# A nanobody against a Cellvibrionaceae LysM protein

The target was peptidoglycan-binding LysM from Cellvibrionaceae.

Target sequence: MLEFSIKPRLCVLSAGEEVCRDTLEVRWSADRARSLCLYRADDDQPLRCWEQATKGSFNFELSARATTRFQLREQGAGEPLGQQDFRVVHEERKYRHPRRNPWSFF

Starting nanobody, numbered sequentially along the chain: QVQLQESGGGLVQPGGSLRLSCAASGRIDRTYSMSWFRQAPGKEREFVATATRSNVIKFYADSVQGRFTVSRDNAKNTVYLQMNSLKPEDTAVYYCAIVKVPYSLDSVEYWGQGTQVTVSS

Predicted structure:
């Protein structure tokens, strides 16, 4: 069993903001020793690796314009052991118009 | 073939600031991180800070968090380290590196020659 978390995991951009800037804390733990790396899902460069560890943590600054997916992968394996999203949501005033509650999908 | 050239080192009083630069020349075949390491006399080389190529992700050693800021100018293929609130324990040779895994000395593909930073009254 593997526990994998990021925090924060949500940023709501106000009108006029284009980039979420935040410091993310990644934590993971496993029921046995593992050798694994943290990746951004769309990037083949690992951000941080752990060797023969049962847990790990890692802090980094992120500048994100869109939802960013993070994965824990075992070294040399193709399949991720865990996945977490840092979600970016854009807040727009027209989606909050009262008259459109059931058909407003923007 | 990649060459790295650091600049901006020097002598500064405690509490002062310096800005290091590292210009990369040559072709980098993959998107690697640019990292700063340092080595104080009699100590092992240690990680300081990194920025990924897109400048989207940055992180720092605990000992410099909040005092140092890393940034990249991809048009100039240059990484910077702004060092504020300098302390005598920051005295070291600072090395720029192209790395596959930012914390890993074993993943360093290219090293710069180093630039001396001395924090002393």
């Amino acid at each position: 069993m593997l526990e994998f978390s990021i925090k924060p995991r949500l940023c709501v951009l106000s009108a006029g903001e284009e980039v979420c800037r935040d410091t993310l804390e990644v934590r993971w733990s496993a029921d046995r020793a593992r050798s694994l790396c943290l990746y951004r899902a769309d990037d083949d460069q690992p951000l941080r690796c752990w060797e023969q560890a049962t847990k790990g943590s890692f802090n980094f600054e992120l500048s994100a314009r869109a939802t960013t997916r993070f994965q824990l992968r075992e070294q040399g394996a193709g399949e991720p052991l865990g996945q977490q999203d840092f979600r970016v949501v854009h807040e727009e005033r027209k989606y909050r118009h009262p008259r459109r509650n059931p058909w407003s999908f923007f | 073939q990649v060459q790295l050239q650091e600049s901006g080192g020097g002598l500064v009083q405690p509490g002062g600031s310096l800005r290091l630069s590292c210009a990369a020349s040559g072709r980098i075949d993959r998107t690697y991180s640019m990292s700063w390491f340092r080595q104080a006399p009699g100590k092992e080389r240690e990680f300081v800070a990194t920025a990924t190529r897109s400048n989207v992700i940055k992180f720092y050693a605990d000992s410099v968090q909040g005092r140092f800021t890393v940034s990249r100018d991809n048009a100039k293929n240059t990484v910077y380290l702004q060092m504020n609130s300098l302390k005598p324990e920051d005295t070291a040779v600072y090395y720029c590196a192209i790395v596959k895994v930012p914390y890993s000395l074993d993943s360093v593909e290219y090293w710069g020659q180093g630039t001396q930073v001395t924090v002393s009254s």

All structures and binding changes described here came from a model's predictions, and none was measured.

## CDR1 and the CDR2 strand

The first candidate changed Y to F at position 32, S to D at 33 and V to A at 56, a combination predicted to be favorable for binding. In CDR1, position 32 lost its faint contact with target Q45, and D33 only grazed Q45 where serine had hydrogen-bonded to it. Binder V99 also lost its backbone hydrogen bond to Q45. In CDR2, A56 kept the backbone pairing with target S63, while R53 gained a salt bridge to target D43. That bridge may have outweighed the losses, though no single change could be credited. This candidate became the baseline.

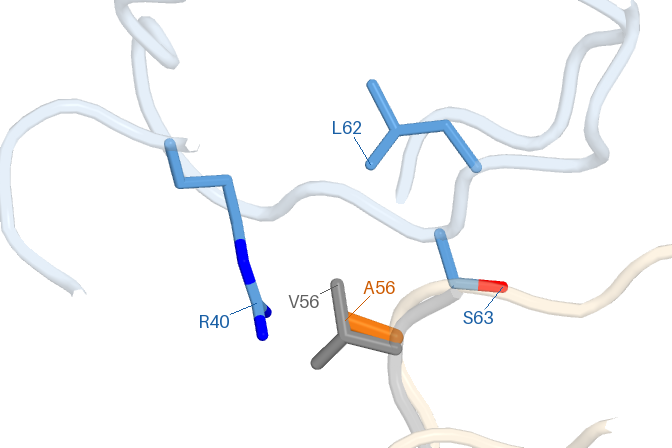
V to A at position 56 beside target R40, L62 and S63, with the old side chain gray, the new one orange and target residues blue. In every panel, a dashed line is a polar contact in that particular model; only those that persist from model to model count as bonds in the text.

Given F to Y at position 59 in CDR2, the model expected greatly diminished binding. Binder F59 had packed against target F58 and F60, but the tyrosine variant could not be placed with confidence. Tyrosine adds only a hydroxyl, so this aromatic patch may have lacked the room or a polar partner for it.

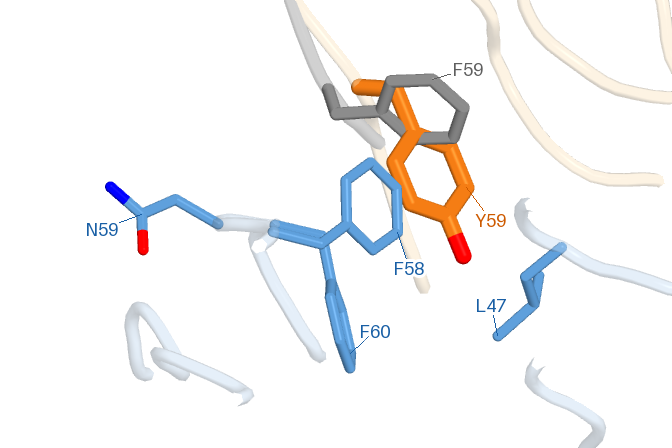
F to Y at position 59, overlaid on the baseline pose, near target F58 and F60.

## Hydrophobic contacts of CDR2 and CDR3

According to the prediction, the candidate with F to L at position 59 and P to L at 102 bound far worse than the baseline. No reliable arrangement emerged to replace the packing of F59 on the target's phenylalanines and of P102 on target L47. Removing proline may have loosened CDR3, but the two effects could not be separated.

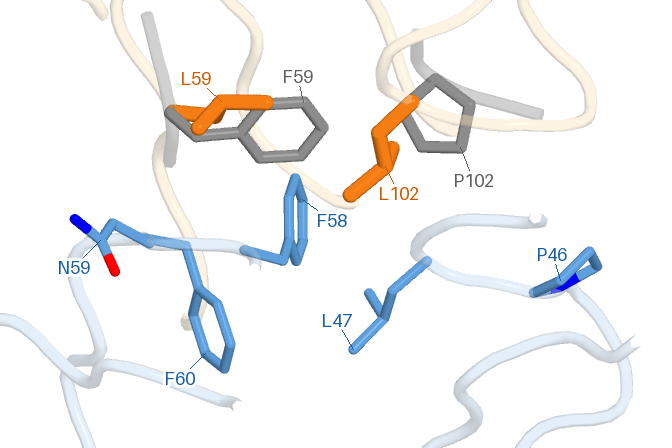
F to L at position 59 and P to L at 102, with target L47, F58 and F60.

Changing I to V at position 57, V to Y at 101 and P to Y at 102 was predicted to be strongly unfavorable. Binder I57 had nestled against target R40, L47, F60 and L62, while V101 and P102 had rested on target P46 and L47. The model found no dependable docking, perhaps because valine underfilled one site or the tyrosines crowded the others.

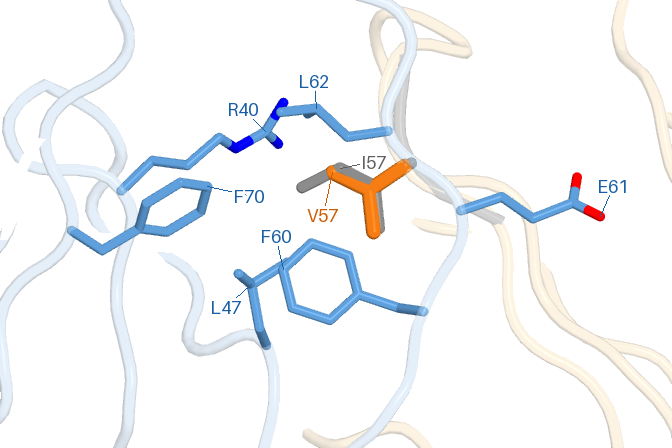
I to V at position 57 among target R40, L47, F60 and L62.

With F to Y at position 59 and V to Q at 101, expected binding fell sharply, and the complex became uncertain. Glutamine put a polar group where valine had met the nonpolar ring of target P46. However, Y59 alone had caused a comparable fall, so this said little about position 101.

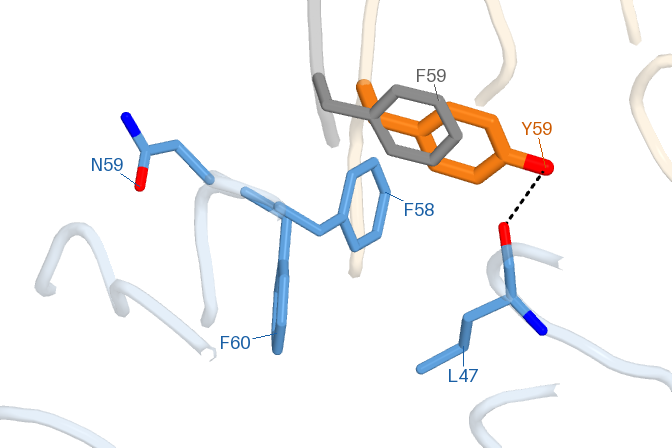
F to Y at position 59 beside target L47, F58 and F60.

## CDR2 backbone and side chains

The candidate with A to P at position 56 was predicted to bind far worse than the baseline. Alanine had paired its backbone with that of target S63, whereas proline only brushed target E61 and S63. Proline lacks an amide hydrogen and restricts the backbone, which probably disrupted pairing with the target's strand. New backbone hydrogen bonds from binder S54 and N55 to target R40 did not compensate.

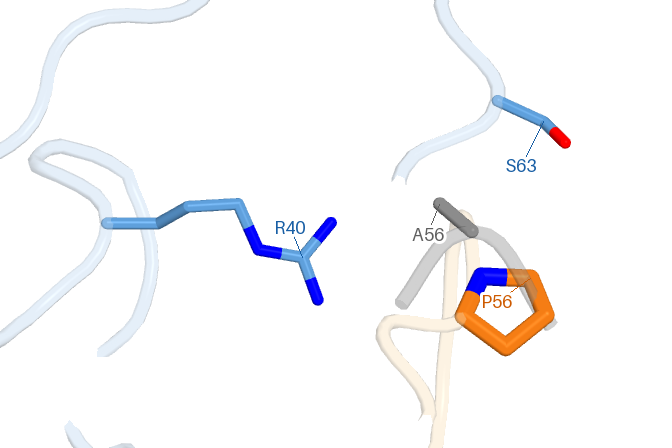
A to P at position 56, with target R40 and S63.

Changing F to D at position 59 was computed to be highly unfavorable, and left no trustworthy model of the complex. A short, charged side chain had replaced the ring lying against target F58 and F60. Aspartate probably offered too little nonpolar surface and was costly to strip of water there.

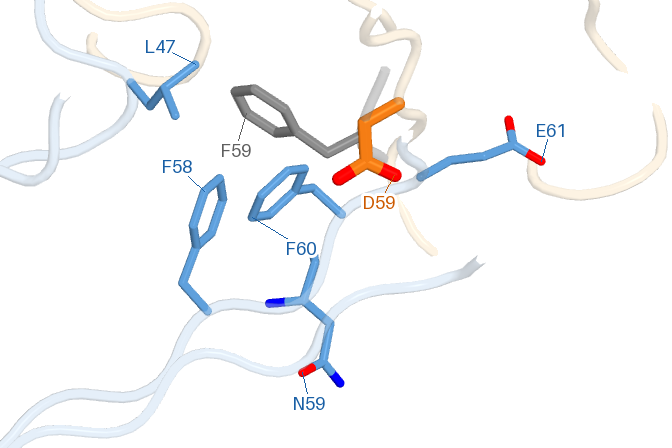
F to D at position 59 near target F58, F60 and E61.

Given I to L at position 57 and F to Y at 59, the model expected much weaker binding and could not settle on a placement. Leucine branches differently from isoleucine and might have fitted less well among target L47, F60 and L62, but Y59 was enough to account for the result.

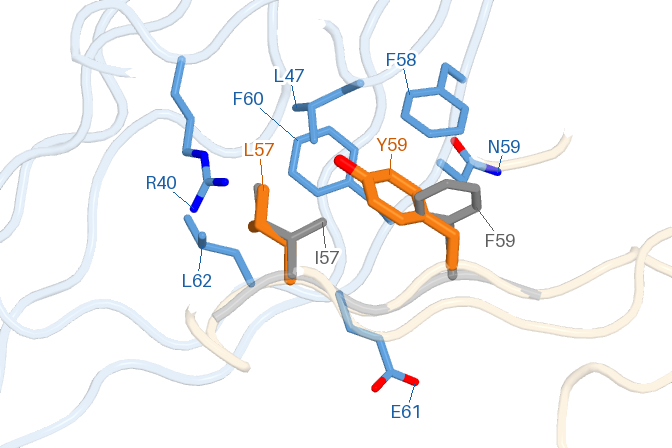
I to L at position 57 and F to Y at 59, overlaid on the baseline pose, with target L47, F58, F60 and L62.

According to the prediction, T to P at position 52 with F to L at 59 left binding far below the baseline. Position 52 traded light contact with target R40 and L47 for light contact with Q45 and L47. Binder L59 still packed on target F58 and F60, and the framework residue Y60 gained packing against target E61. These contacts did not explain the drop, although proline may have strained CDR2.

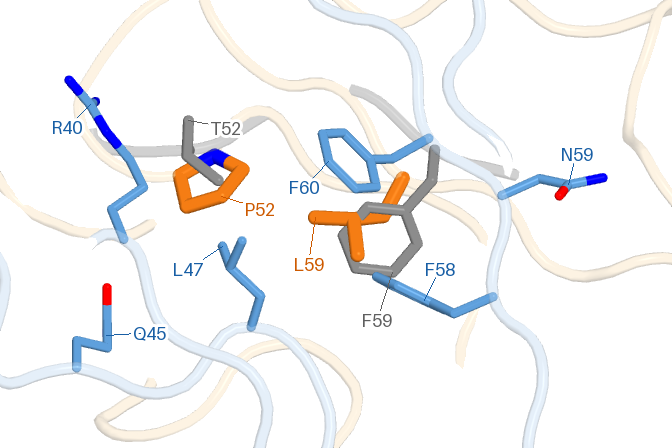
T to P at position 52 and F to L at 59, with target R40, Q45, L47, F58 and F60.

Changing S to N at position 54 was predicted to be roughly neutral, so the baseline stayed. Both side chains hydrogen-bonded to target R40, suggesting that either small, uncharged polar residue could serve as the arginine's partner.

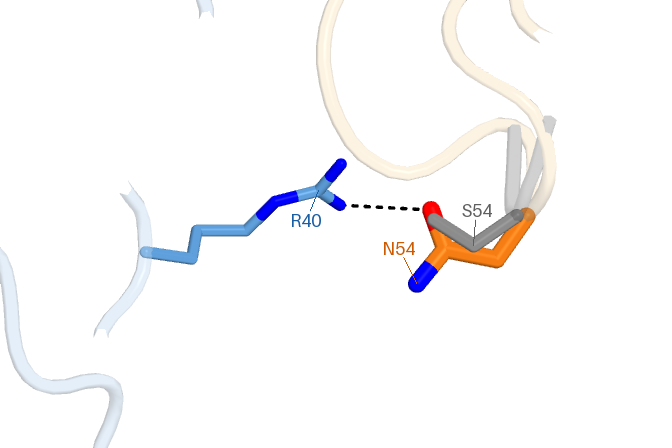
S to N at position 54 beside target R40.

## Across the binding loops

With T to A at position 52, F to W at 59 and P to E at 102, the model expected greatly diminished binding and gave no reliable complex. T52 had made little contact. Tryptophan may have been too bulky against target F58 and F60, and glutamate brought charge to where proline had packed on target L47. Any of the changes could have contributed.

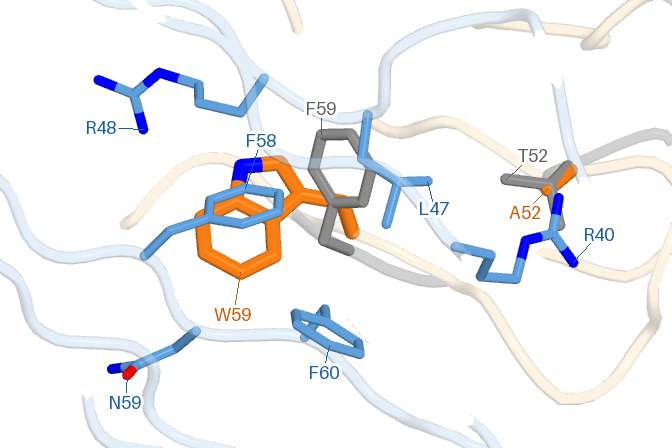
T to A at position 52 and F to W at 59, overlaid on the baseline pose, with target R40, L47, F58 and F60.

The candidate with I to A at position 57 and V to I at 101 was predicted to bind far worse, and its position on the target was uncertain. Alanine removed most of the side chain that had reached target L47, F60 and L62. That seemed a likelier cause than an extra carbon beside target P46, though neither change was tested alone.

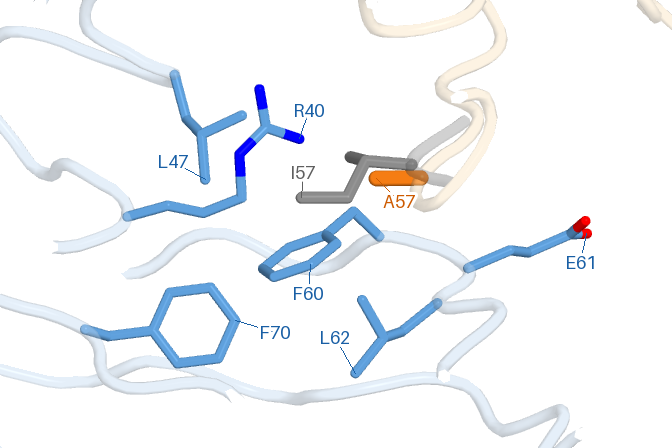
I to A at position 57 among target R40, L47, F60 and L62.

Changing S to R at position 54 was unfavorable for predicted binding. Serine's hydrogen bond to target R40 disappeared, and R54 made no lasting contact with the target. Unlike serine or asparagine, arginine is a poor hydrogen-bond acceptor, and the like charges probably repelled each other.

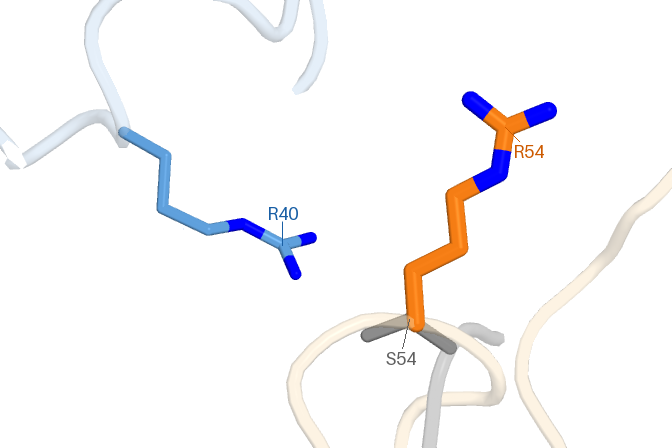
S to R at position 54 beside target R40.

Given R to K at position 30, I to R at 57 and F to Y at 59, the model expected far weaker binding, with no credible docking. Binder R30, in CDR1, had only skimmed target Q45. R57 brought charge to a largely hydrophobic site bordered by target R40, but the presence of Y59 again obscured its effect.

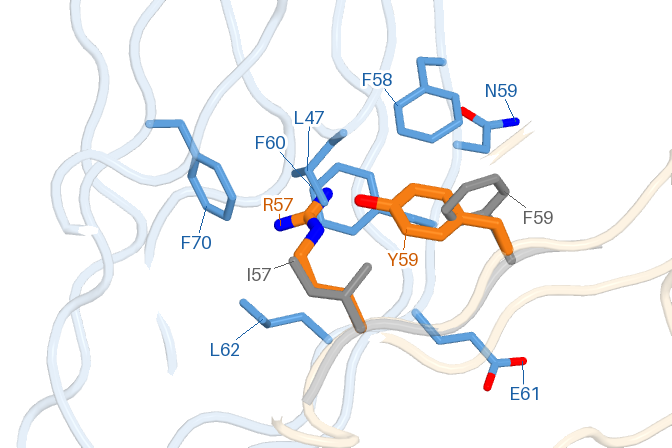
I to R at position 57 and F to Y at 59, overlaid on the baseline pose, with target L47, F58, F60 and L62.

According to the prediction, the candidate with D to T at position 33 and Y to Q at 103 bound better than the baseline, which it then replaced. T33 hydrogen-bonded to target Q45, which aspartate had only grazed. Binder V99 regained its backbone hydrogen bond to Q45, and R53 added a salt bridge to target D44. In CDR3, tyrosine's packing on target R48 gave way to faint glutamine contacts with target R48 and F58. An uncharged hydroxyl plausibly suited this acidic loop better than aspartate, although the two changes were not tested separately.

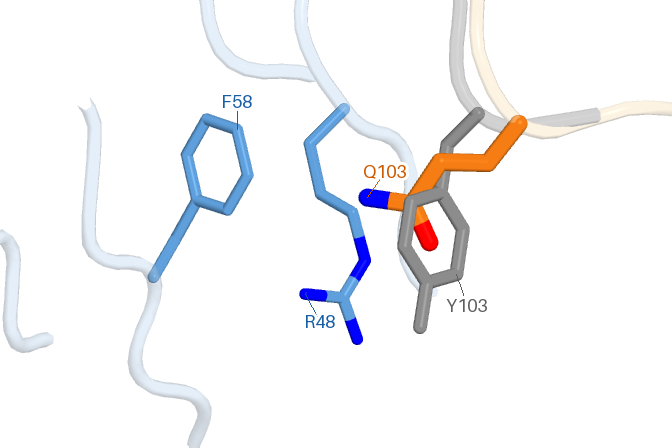
Y to Q at position 103 near target R48 and F58.

Changing F to I at position 59 was predicted to be favorable, and was carried forward. Isoleucine kept the packing on target F58 but not on target F60, while binder Y60 gained packing against target E61. A compact, beta-branched hydrophobic residue may have suited the strand pairing. The Y60 contact was no guarantee of improvement, since it had also appeared in the candidate with P52 and L59.

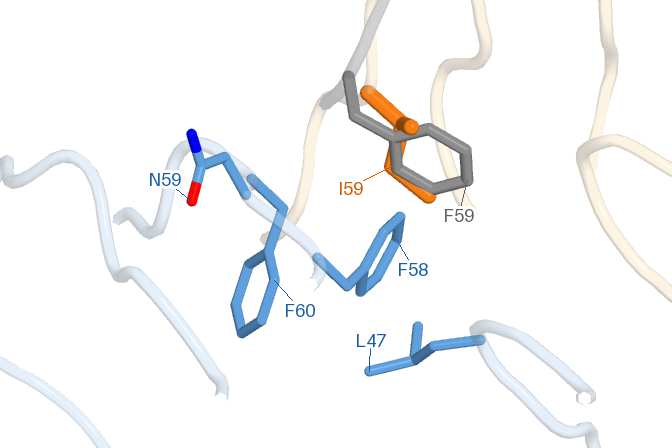
F to I at position 59 with target L47, F58 and F60.

## The whole interface

That last candidate was the best overall, with a confidently modelled interface and far better predicted binding than the start. It carried F32, T33, A56, I59 and Q103.

Final sequence: QVQLQESGGGLVQPGGSLRLSCAASGRIDRTFTMSWFRQAPGKEREFVATATRSNAIKIYADSVQGRFTVSRDNAKNTVYLQMNSLKPEDTAVYYCAIVKVPQSLDSVEYWGQGTQVTVSS

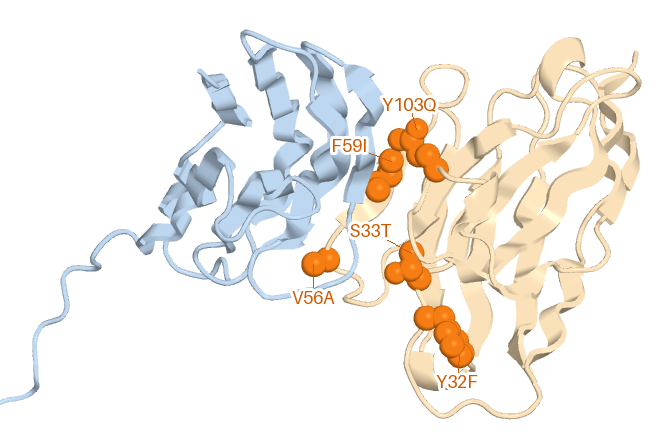
The final complex, with the target pale blue, the binder pale orange and side chains that differ from the start as orange spheres.

The predictions favored a CDR2 that paired with the target's strand, through the backbones of binder A56 and K58 against target S63 and E61. They also favored hydrophobic side chains alongside it: I57 against target L47, F60 and L62, and isoleucine, ahead of phenylalanine, at 59 against target F58. In CDR3, V101 packed on target P46 and C49, and P102 on target L47. Every candidate that altered 57, 101 or 102 fared much worse, though always with several changes at once.

Around the target's D43 to Q45 loop, the preferred design offered a hydroxyl at 33, a backbone hydrogen bond from V99 and a positive charge at 53. Target R40 was best matched by serine or asparagine at 54, while aromatic residues at 32 and 103 differed in their fate: F32 stayed without steady contact, and the ring at 103 was dispensable. The clearest things to avoid, by these predictions, were proline at 56, tyrosine or aspartate at 59, and arginine at 54.